# Editing a nanobody against a DUF1801 domain-containing protein

The target is a DUF1801 domain-containing protein.

Target sequence: MKTDLVEIFQTIRASIQPYAAMGYTVHENSETGYDLYSEKNIELDGKKITERFFTGVYINGSEVEVKINTSEFTSKNEQLVDFGGDTAGLKITTLDDNKLKEVETLIEIIHTNFKEKQWI

Starting nanobody, numbered sequentially along its chain: QVQLQESGGGLVQPGGSLRLSCAASGFTISDYLMSWVRQAPGEGREWVSSITPPEGIEFYAKSVKGRFTIARDNVKNTLYLLMDSLKSDDTAVYYCAKWNSRPPGTTISWGQGTQVTVSS

Predicted complex (target, then binder):
């Protein structure tokens, strides 16, 4: 069980970092934030879209926030916090192995959807 | 040996309901990300729904939100997809999928599929 915010952040960052080798671009890479975007160009309704948020982990106040792109997803679980802009996720103050597995699973679901959409 | 056996497909009128089952053996379904994926004739595979280990957070494609429910019975080691308000666009072979390893880069074990046909 981890309760230190920096330790929680670094643990989740370590789960996210390998995705950078899978076609994502790092936008934030700091002591308090790490995130990845897809920058593959797509066309939607005649507009060229040049980037999309994939996932990120951030220290915000007294908690760690894990954010994922939910533009193509819905969730029945009220534990997912709406962060706006087709973004939702988890607020974390303690991290055990089950919660880490849940976080890693959520990220892989979004990654699989990005692949199926050809966004990466 | 991991095995996934789908059942419960069939012919149904628009607006009808079906329950798909996926009996799992060789692993405990609550330990893994479990998904339903469908494939319509001449189309690629389309992700439908997932349920996360171990807390059971449910995710749905927007195309099925409010009509489909994923569930699992840990005693019977069986995954379900409850489908209501079926439309002709739901016609497909439905596959149960087990994600075999911790992300990233997991492989997927597939069942043989069960045919759902929605015909007016």
């Amino acid at each position: 069980m981890k309760t230190d915010l920096v330790e929680i952040f670094q643990t989740i960052r370590a789960s996210i970092q390998p995705y950078a080798a899978m076609g994502y671009t790092v936008h934030e890479n700091s002591e308090t934030g790490y995130d990845l975007y897809s920058e593959k160009n797509i066309e939607l309704d005649g507009k060229k879209i040049t980037e999309r948020f994939f996932t990120g982990v951030y220290i915000n106040g007294s908690e760690v926030e894990v954010k994922i792109n939910t533009s193509e997803f819905t969730s029945k679980n009220e534990q997912l916090v709406d962060f706006g802009g087709d973004t939702a996720g988890l607020k974390i103050t303690t991290l055990d192995d089950n919660k880490l597995k849940e976080v890693e699973t959520l990220i892989e679901i979004i990654h699989t959807n990005f692949k199926e959409k050809q966004w990466i | 040996q991991v095995q996934l056996q789908e059942s419960g497909g069939g012919l149904v009128q628009p607006g009808g309901s079906l329950r798909l089952s996926c009996a799992a053996s060789g692993f405990t379904i609550s330990d893994y990300l479990m998904s339903w994926v469908r494939q319509a004739p001449g189309e690629g595979r389309e992700w439908v729904s997932s349920i996360t280990p171990p807390e059971g957070i449910e995710f749905y494609a927007k195309s099925v939100k409010g009509r489909f429910t994923i569930a699992r019975d840990n005693v019977k080691n069986t995954l379900y997809l409850l489908m209501d308000s079926l439309k002709s666009d739901d016609t497909a072979v439905y596959y149960c999928a087990k994600w075999n390893s911790r992300p990233p880069g997991t492989t997927i074990s597939w069942g043989q599929g069960t045919q759902v046909t929605v015909s007016s």

Every structure and every change in binding described here comes from prediction, with nothing measured.

1. The first candidate combines E58→I + S101→I, in CDR2 and CDR3, and its predicted binding is stronger than that of the starting nanobody. Position 58 gives up a salt bridge and a backbone hydrogen bond with target K76, but still lies against that lysine, and its backbone now bonds to target Q79. Where S101 has no stable contact, I101 rests on T105 and E108 of a target helix. The added nonpolar contact may outweigh the lost salt bridges, which include one from binder R102 to target E104, although neither edit can be credited alone. Both are carried forward into the parent sequence, the best design so far and the basis for the next comparison.

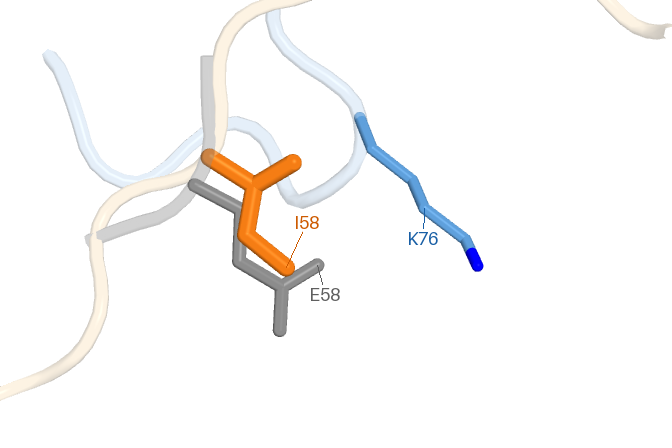
E58→I beside target K76, with the old side chain in gray, the new one in orange and the target residue in blue. In every panel, a dashed line is a polar contact in that particular model; the text counts only contacts that most of the models share.

2. G56→N, in CDR2, is predicted to be tolerated, with binding about the same. The glycine backbone hydrogen-bonds to target Q79, whereas asparagine only grazes target N77 and Q79. There appears to be room for a small neutral side chain here, but little for it to gain. The parent sequence keeps G56.

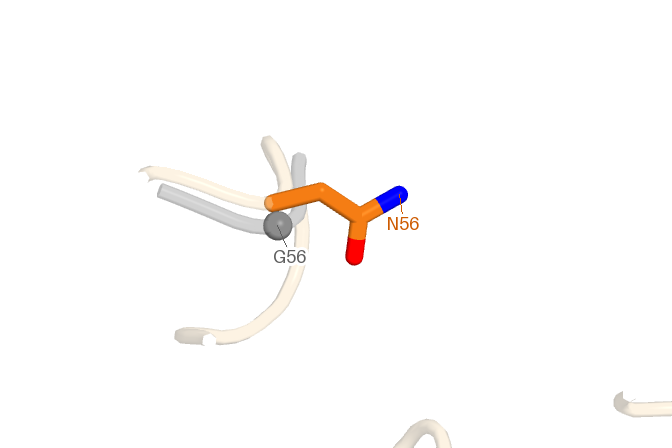
G56→N, with no target residue near enough to be drawn.

3. With I101→S + P104→G, both in CDR3, predicted binding is much weaker. In the parent sequence, I101 covers target T105 and E108, while P104 sits against target P18 and M22. The candidate cannot be placed reliably on the target, so its contacts are unknown. Both edits remove nonpolar surface, and exchanging proline for glycine probably loosens the loop as well. Their effects cannot be separated, and neither is kept.

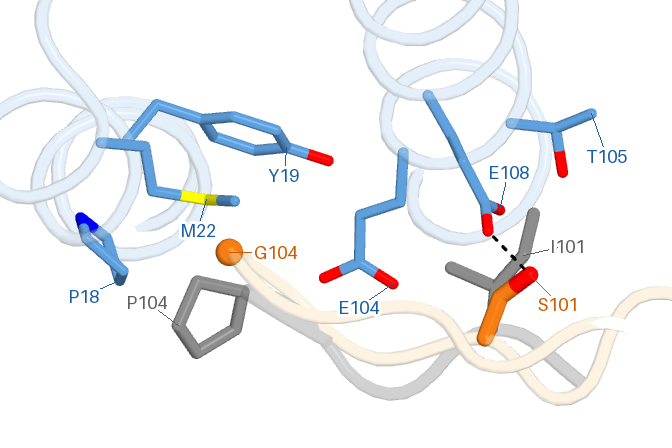
I101→S + P104→G, with target P18, Y19, M22, E104, T105 and E108.

4. The CDR2 edit T52→S is expected to reduce affinity. Threonine sits against target T105, which serine hardly reaches. The two side chains differ by one methyl group, suggesting that this small piece of nonpolar surface helps the fit against the helix. Binder F59 picks up a contact with target S75, apparently too little to compensate, and T52 stays.

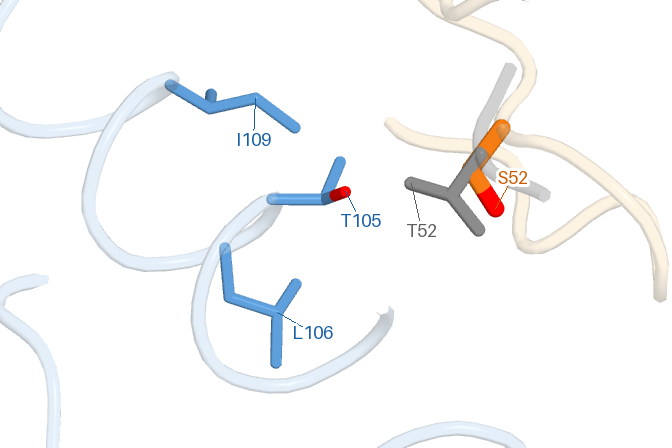
T52→S near target T105, L106 and I109.

5. I57→Q, also in CDR2, is predicted to be highly damaging. Isoleucine lies against target Q79 and E102, and with glutamine there is no dependable model of the complex. A polar side chain might seem a natural match for those neighbors, but both have methylene groups that a hydrophobic residue can rest on. Losing that packing is a plausible cause, and the edit is dropped.

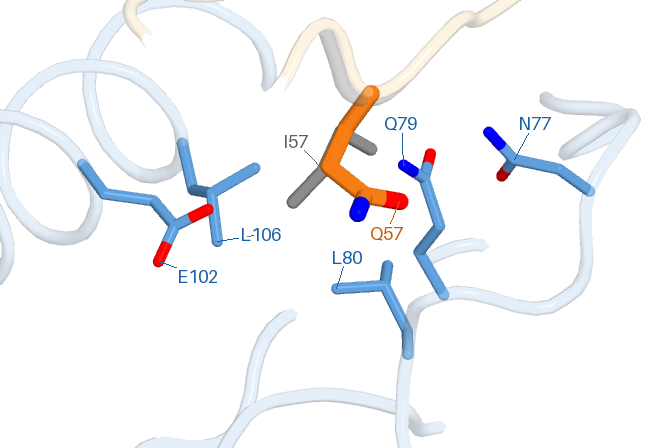
I57→Q laid onto the parent sequence's pose, with target N77, Q79, L80, E102 and L106.

6. At the same position, I57→Y is predicted to weaken binding. Tyrosine keeps the contacts with target Q79 and E102 and adds a hydrogen bond to E102, while binder F59 gains target S75. These contacts alone do not explain the loss. The ring may fit less comfortably than a compact aliphatic side chain, or the new bond may not repay the cost of shedding water. I57 remains.

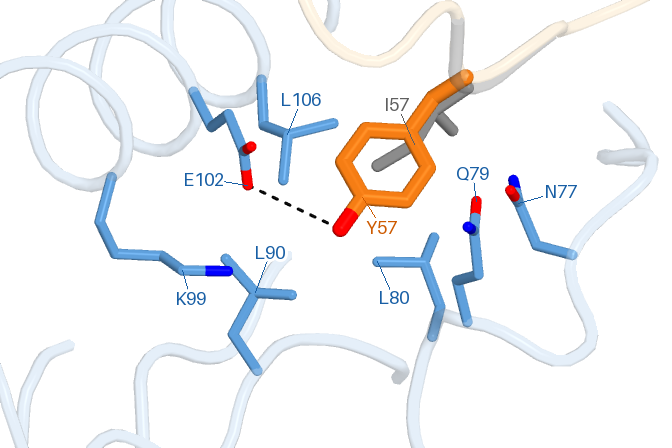
I57→Y among target N77, Q79, L80, L90, K99, E102 and L106.

7. Predicted binding is far weaker after the CDR2 edit P53→K. Proline rests against target K101, and the lysine candidate has no trustworthy bound arrangement to inspect. The edit would put one positive charge beside another while removing proline's restraint on the loop, and either could contribute. It is not carried forward.

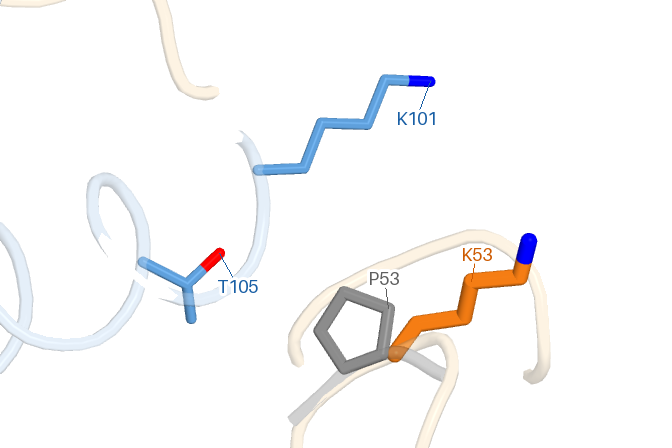
P53→K beside target K101 and T105.

8. I57→H + W99→Y pairs a CDR2 edit with a CDR3 edit and is expected to reduce affinity. Histidine stays against target Q79 and E102 and forms hydrogen bonds to both. At position 99, tryptophan spans target E108, I109 and T112, but tyrosine merely brushes T112. The smaller ring's lost coverage is a likely cost, though histidine may share the blame, given the other replacements of I57. The parent sequence is unchanged.

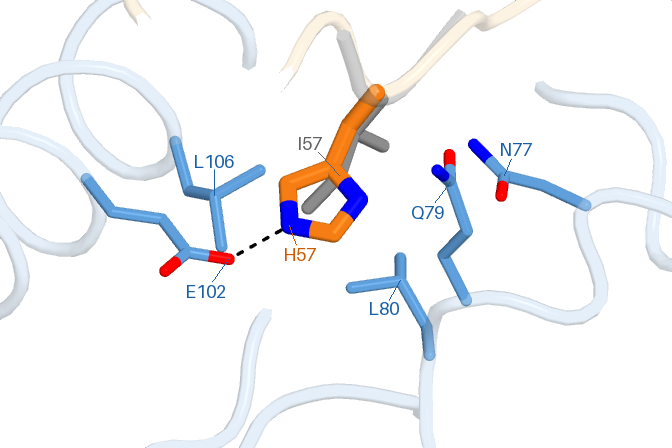
I57→H with target N77, Q79, L80, E102 and L106.

9. G56→K, in CDR2, is predicted to be damaging. The backbone hydrogen bond to target Q79 survives, and the lysine side chain finds no partner. Elsewhere, binder K62 gains a salt bridge to target D86 and binder T106 loses touch with target E108. These shifts offer no clear explanation, although a long, charged residue may suit this loop less well than glycine or asparagine. G56 is retained.

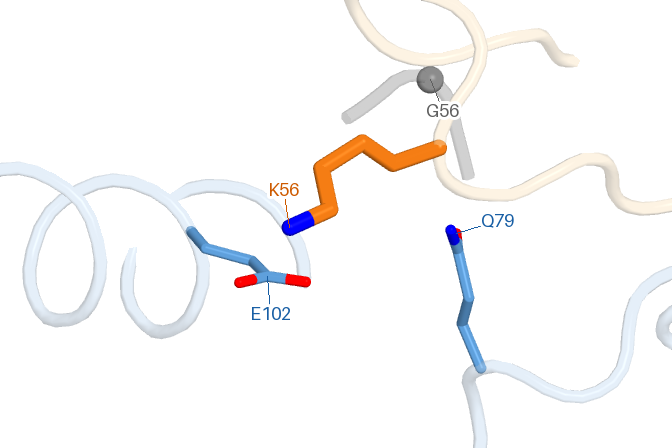
G56→K near target Q79 and E102.

10. For D31→K + I101→V, in CDR1 and CDR3, predicted binding is weaker. Position 31 bonds to target K101 through its backbone with either side chain. Valine, one carbon shorter than isoleucine, still reaches target E108 but no longer T105. The cost could come from that lost packing, from bringing a positive charge near target K101, or from both. Neither edit is kept.

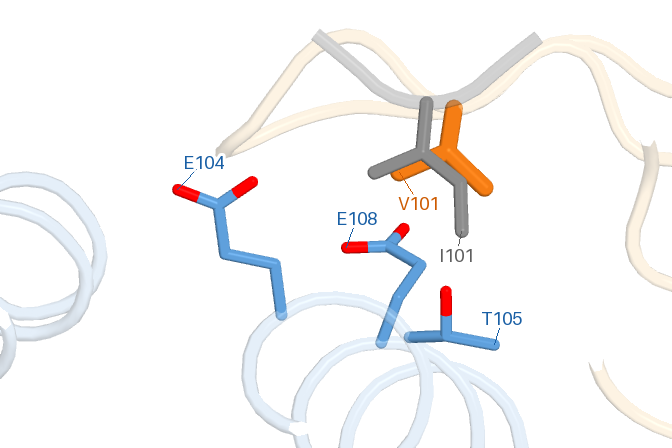
I101→V with target E104, T105 and E108.

11. L33→A, in CDR1, is expected to enhance affinity greatly. Leucine presses against target T105 and I109, whereas alanine only skims T105. Binder F59 also loses its contact with target I109, while R45, in the nanobody framework, gains a salt bridge to target E116. Less local contact accompanies a better result, so leucine may have been holding the helix away, and removing its bulk may let the nanobody settle more favorably. A33 joins the parent sequence.

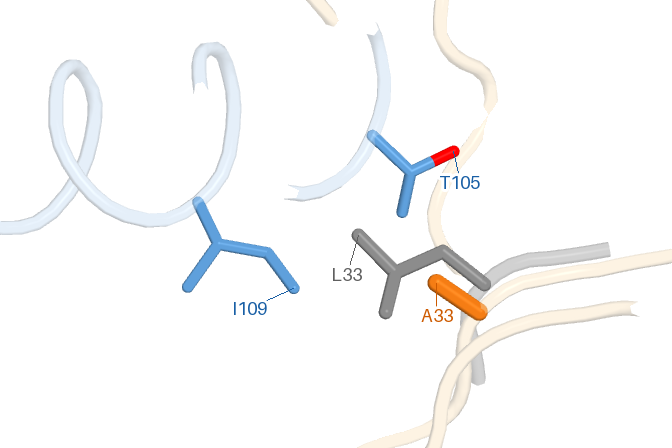
L33→A beside target T105 and I109.

12. The CDR3 edit W99→S is predicted to weaken binding sharply. Tryptophan's broad contact with target E108, I109 and T112 shrinks to a faint touch on E108. Binder S50 and F59 now meet target I109, and binder I101 meets target K101. However, the salt bridge from binder R45 to target E116 disappears, as do the packing and backbone pairing that I58 has with target K76 in the current parent sequence. Such widespread changes suggest that the large ring helps seat the whole nanobody. W99 stays.

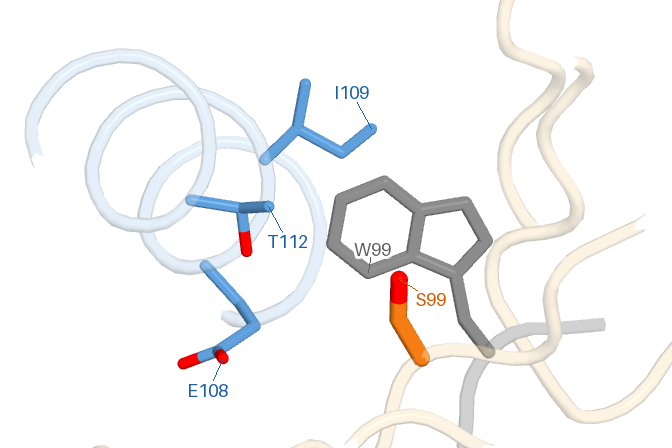
W99→S with target E108, I109 and T112.

13. A33→Y + P103→N, in CDR1 and CDR3, is predicted to be very damaging. Tyrosine restores the packing against target T105 and I109 that leucine had, while binder R45 loses its salt bridge to target E116 and binder W99 loses target E108. Asparagine keeps proline's contact with target E104 and adds packing and a hydrogen bond with target Y19. The pattern fits the idea that bulk at position 33 obstructs the fit, but this pair alone cannot establish it. Both edits are set aside.

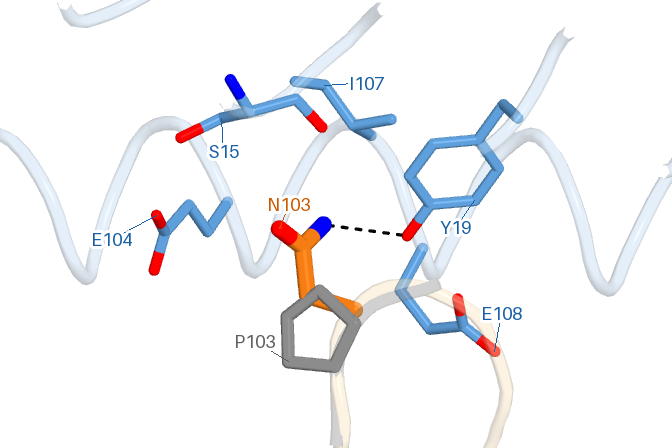
P103→N among target S15, Y19, E104, I107 and E108.

14. P53→W, in CDR2, is predicted to be advantageous. In the current parent sequence, proline makes only glancing contact with target K101, E102 and T105. Tryptophan lies against K101, and its backbone hydrogen-bonds to T105. Its neighbors engage too: binder T52 bonds to target E102, and binder P54 meets target K101 and E102. Against this, binder D31 loses its bond to target K101, and binder I57 leaves target L106. An aromatic face suits a lysine's long chain and positive charge, which may explain why tryptophan fares so differently from lysine here. W53 enters the parent sequence.

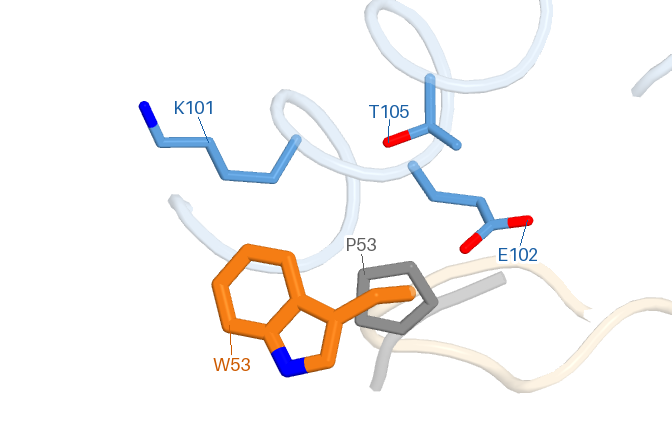
P53→W beside target K101, E102 and T105.

15. On its own, the CDR3 edit P103→N leaves predicted binding about the same. Asparagine again keeps the contact with target E104 and adds packing and a hydrogen bond with target Y19. Nearby, a hydrogen bond to target E108 passes from binder G105 to T106. The new contacts may simply offset the loss of proline's rigidity. This points to A33→Y as the main problem in candidate 13, although the parent sequence has since gained W53. P103 is retained.

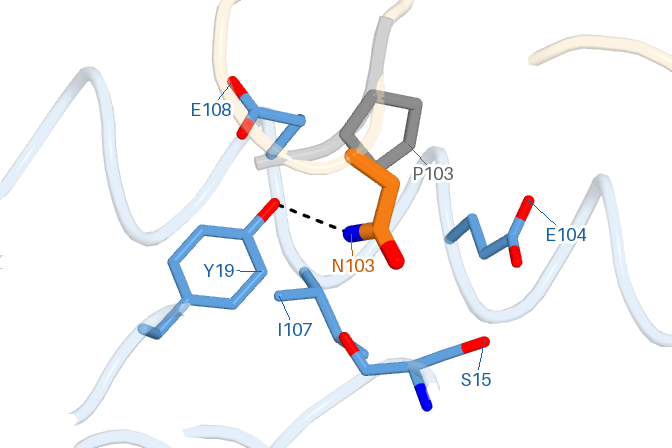
P103→N with target S15, Y19, E104, I107 and E108.

16. Together, G56→N + I101→E, in CDR2 and CDR3, are expected to reduce affinity. Position 56 keeps its backbone bond to target Q79. Glutamate at 101 loses isoleucine's packing against target T105 and E108 and finds no lasting replacement. Since G56→N alone is tolerated in an earlier parent sequence, I101→E is the likelier cause: it exchanges a hydrophobic side chain for a negative charge near acidic target E108. Neither edit is adopted.

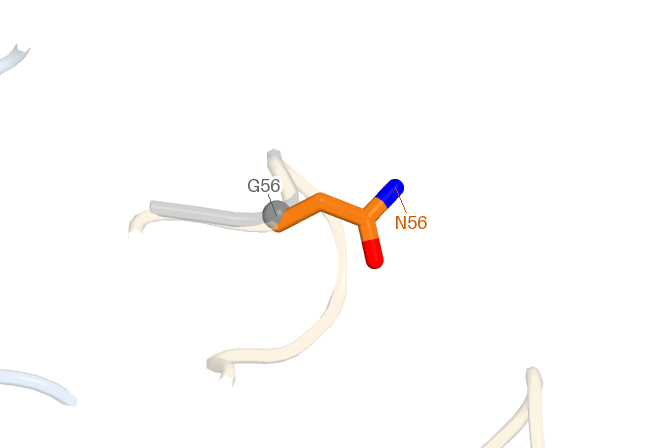
G56→N, with no target residue close enough to appear.

17. E55→N, in CDR2, is predicted to be tolerated, with no clear gain or loss. Glutamate forms a salt bridge with target K99 but also sits near the negative charge of target E102. Asparagine removes both the attraction and the repulsion, while preserving the packing and backbone hydrogen bond with E102. The two changes plausibly cancel, and the parent sequence keeps E55.

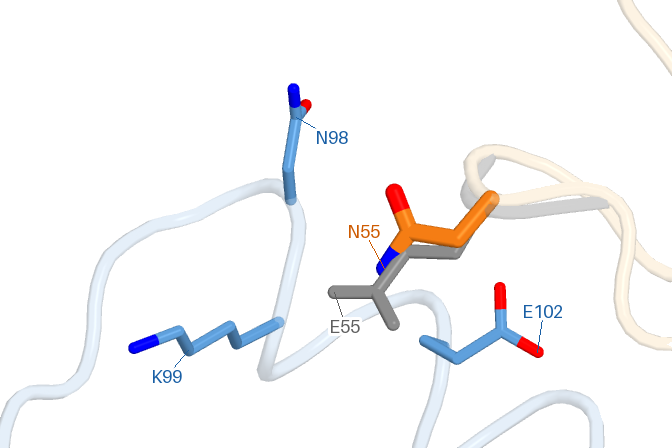
E55→N near target N98, K99 and E102.

The best design in the series is candidate 14, which carries L33→A + P53→W + E58→I + S101→I. Its predicted binding is much stronger than that of the starting nanobody, and its interface is modelled with confidence.

Final sequence: QVQLQESGGGLVQPGGSLRLSCAASGFTISDYAMSWVRQAPGEGREWVSSITWPEGIIFYAKSVKGRFTIARDNVKNTLYLLMDSLKSDDTAVYYCAKWNIRPPGTTISWGQGTQVTVSS

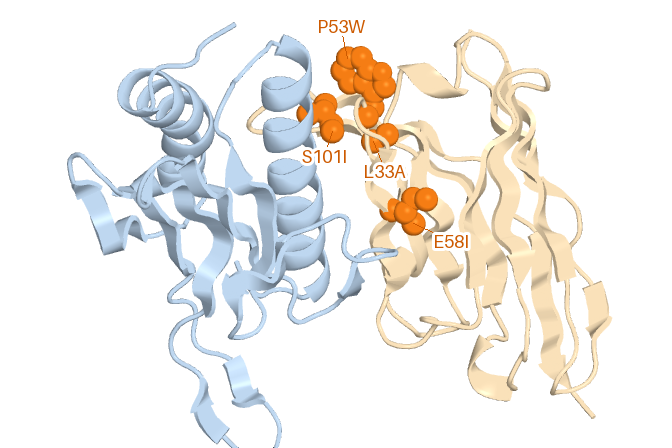
The whole final complex, with the target in pale blue, the nanobody in pale orange and the side chains that differ from the start as orange spheres.

The predictions favor a binder that covers the target helix around K101 to T112 with nonpolar side chains of the right size. That means tryptophan at binder position 99 across target E108, I109 and T112, tryptophan at 53 against target K101, and threonine at 52 against target T105. Position 33 does best with a small alanine, even though larger residues touch more of the target. Isoleucine at 101 also appears favored, as does proline at 104 against target P18, Y19 and M22, though the evidence for both comes from paired edits.

Beside the helix, the predictions favor a compact hydrophobic isoleucine at binder position 57. In the final model, binder I58 and Y60 pair their backbones with target K76 and T74, and binder F59 rests among target I68, F73, L80 and L106. Framework residues R45 and K62 add salt bridges to target E116 and D86. Binder positions 55, 56 and 103 each accept asparagine without a clear benefit.

The predictions argue against bulk at binder position 33, smaller residues at 52 or 99, lysine at 53 or 56, polar or aromatic replacements at 57, and probably a shorter or acidic residue at 101. On this surface, a good fit appears to matter more than an extra side-chain hydrogen bond.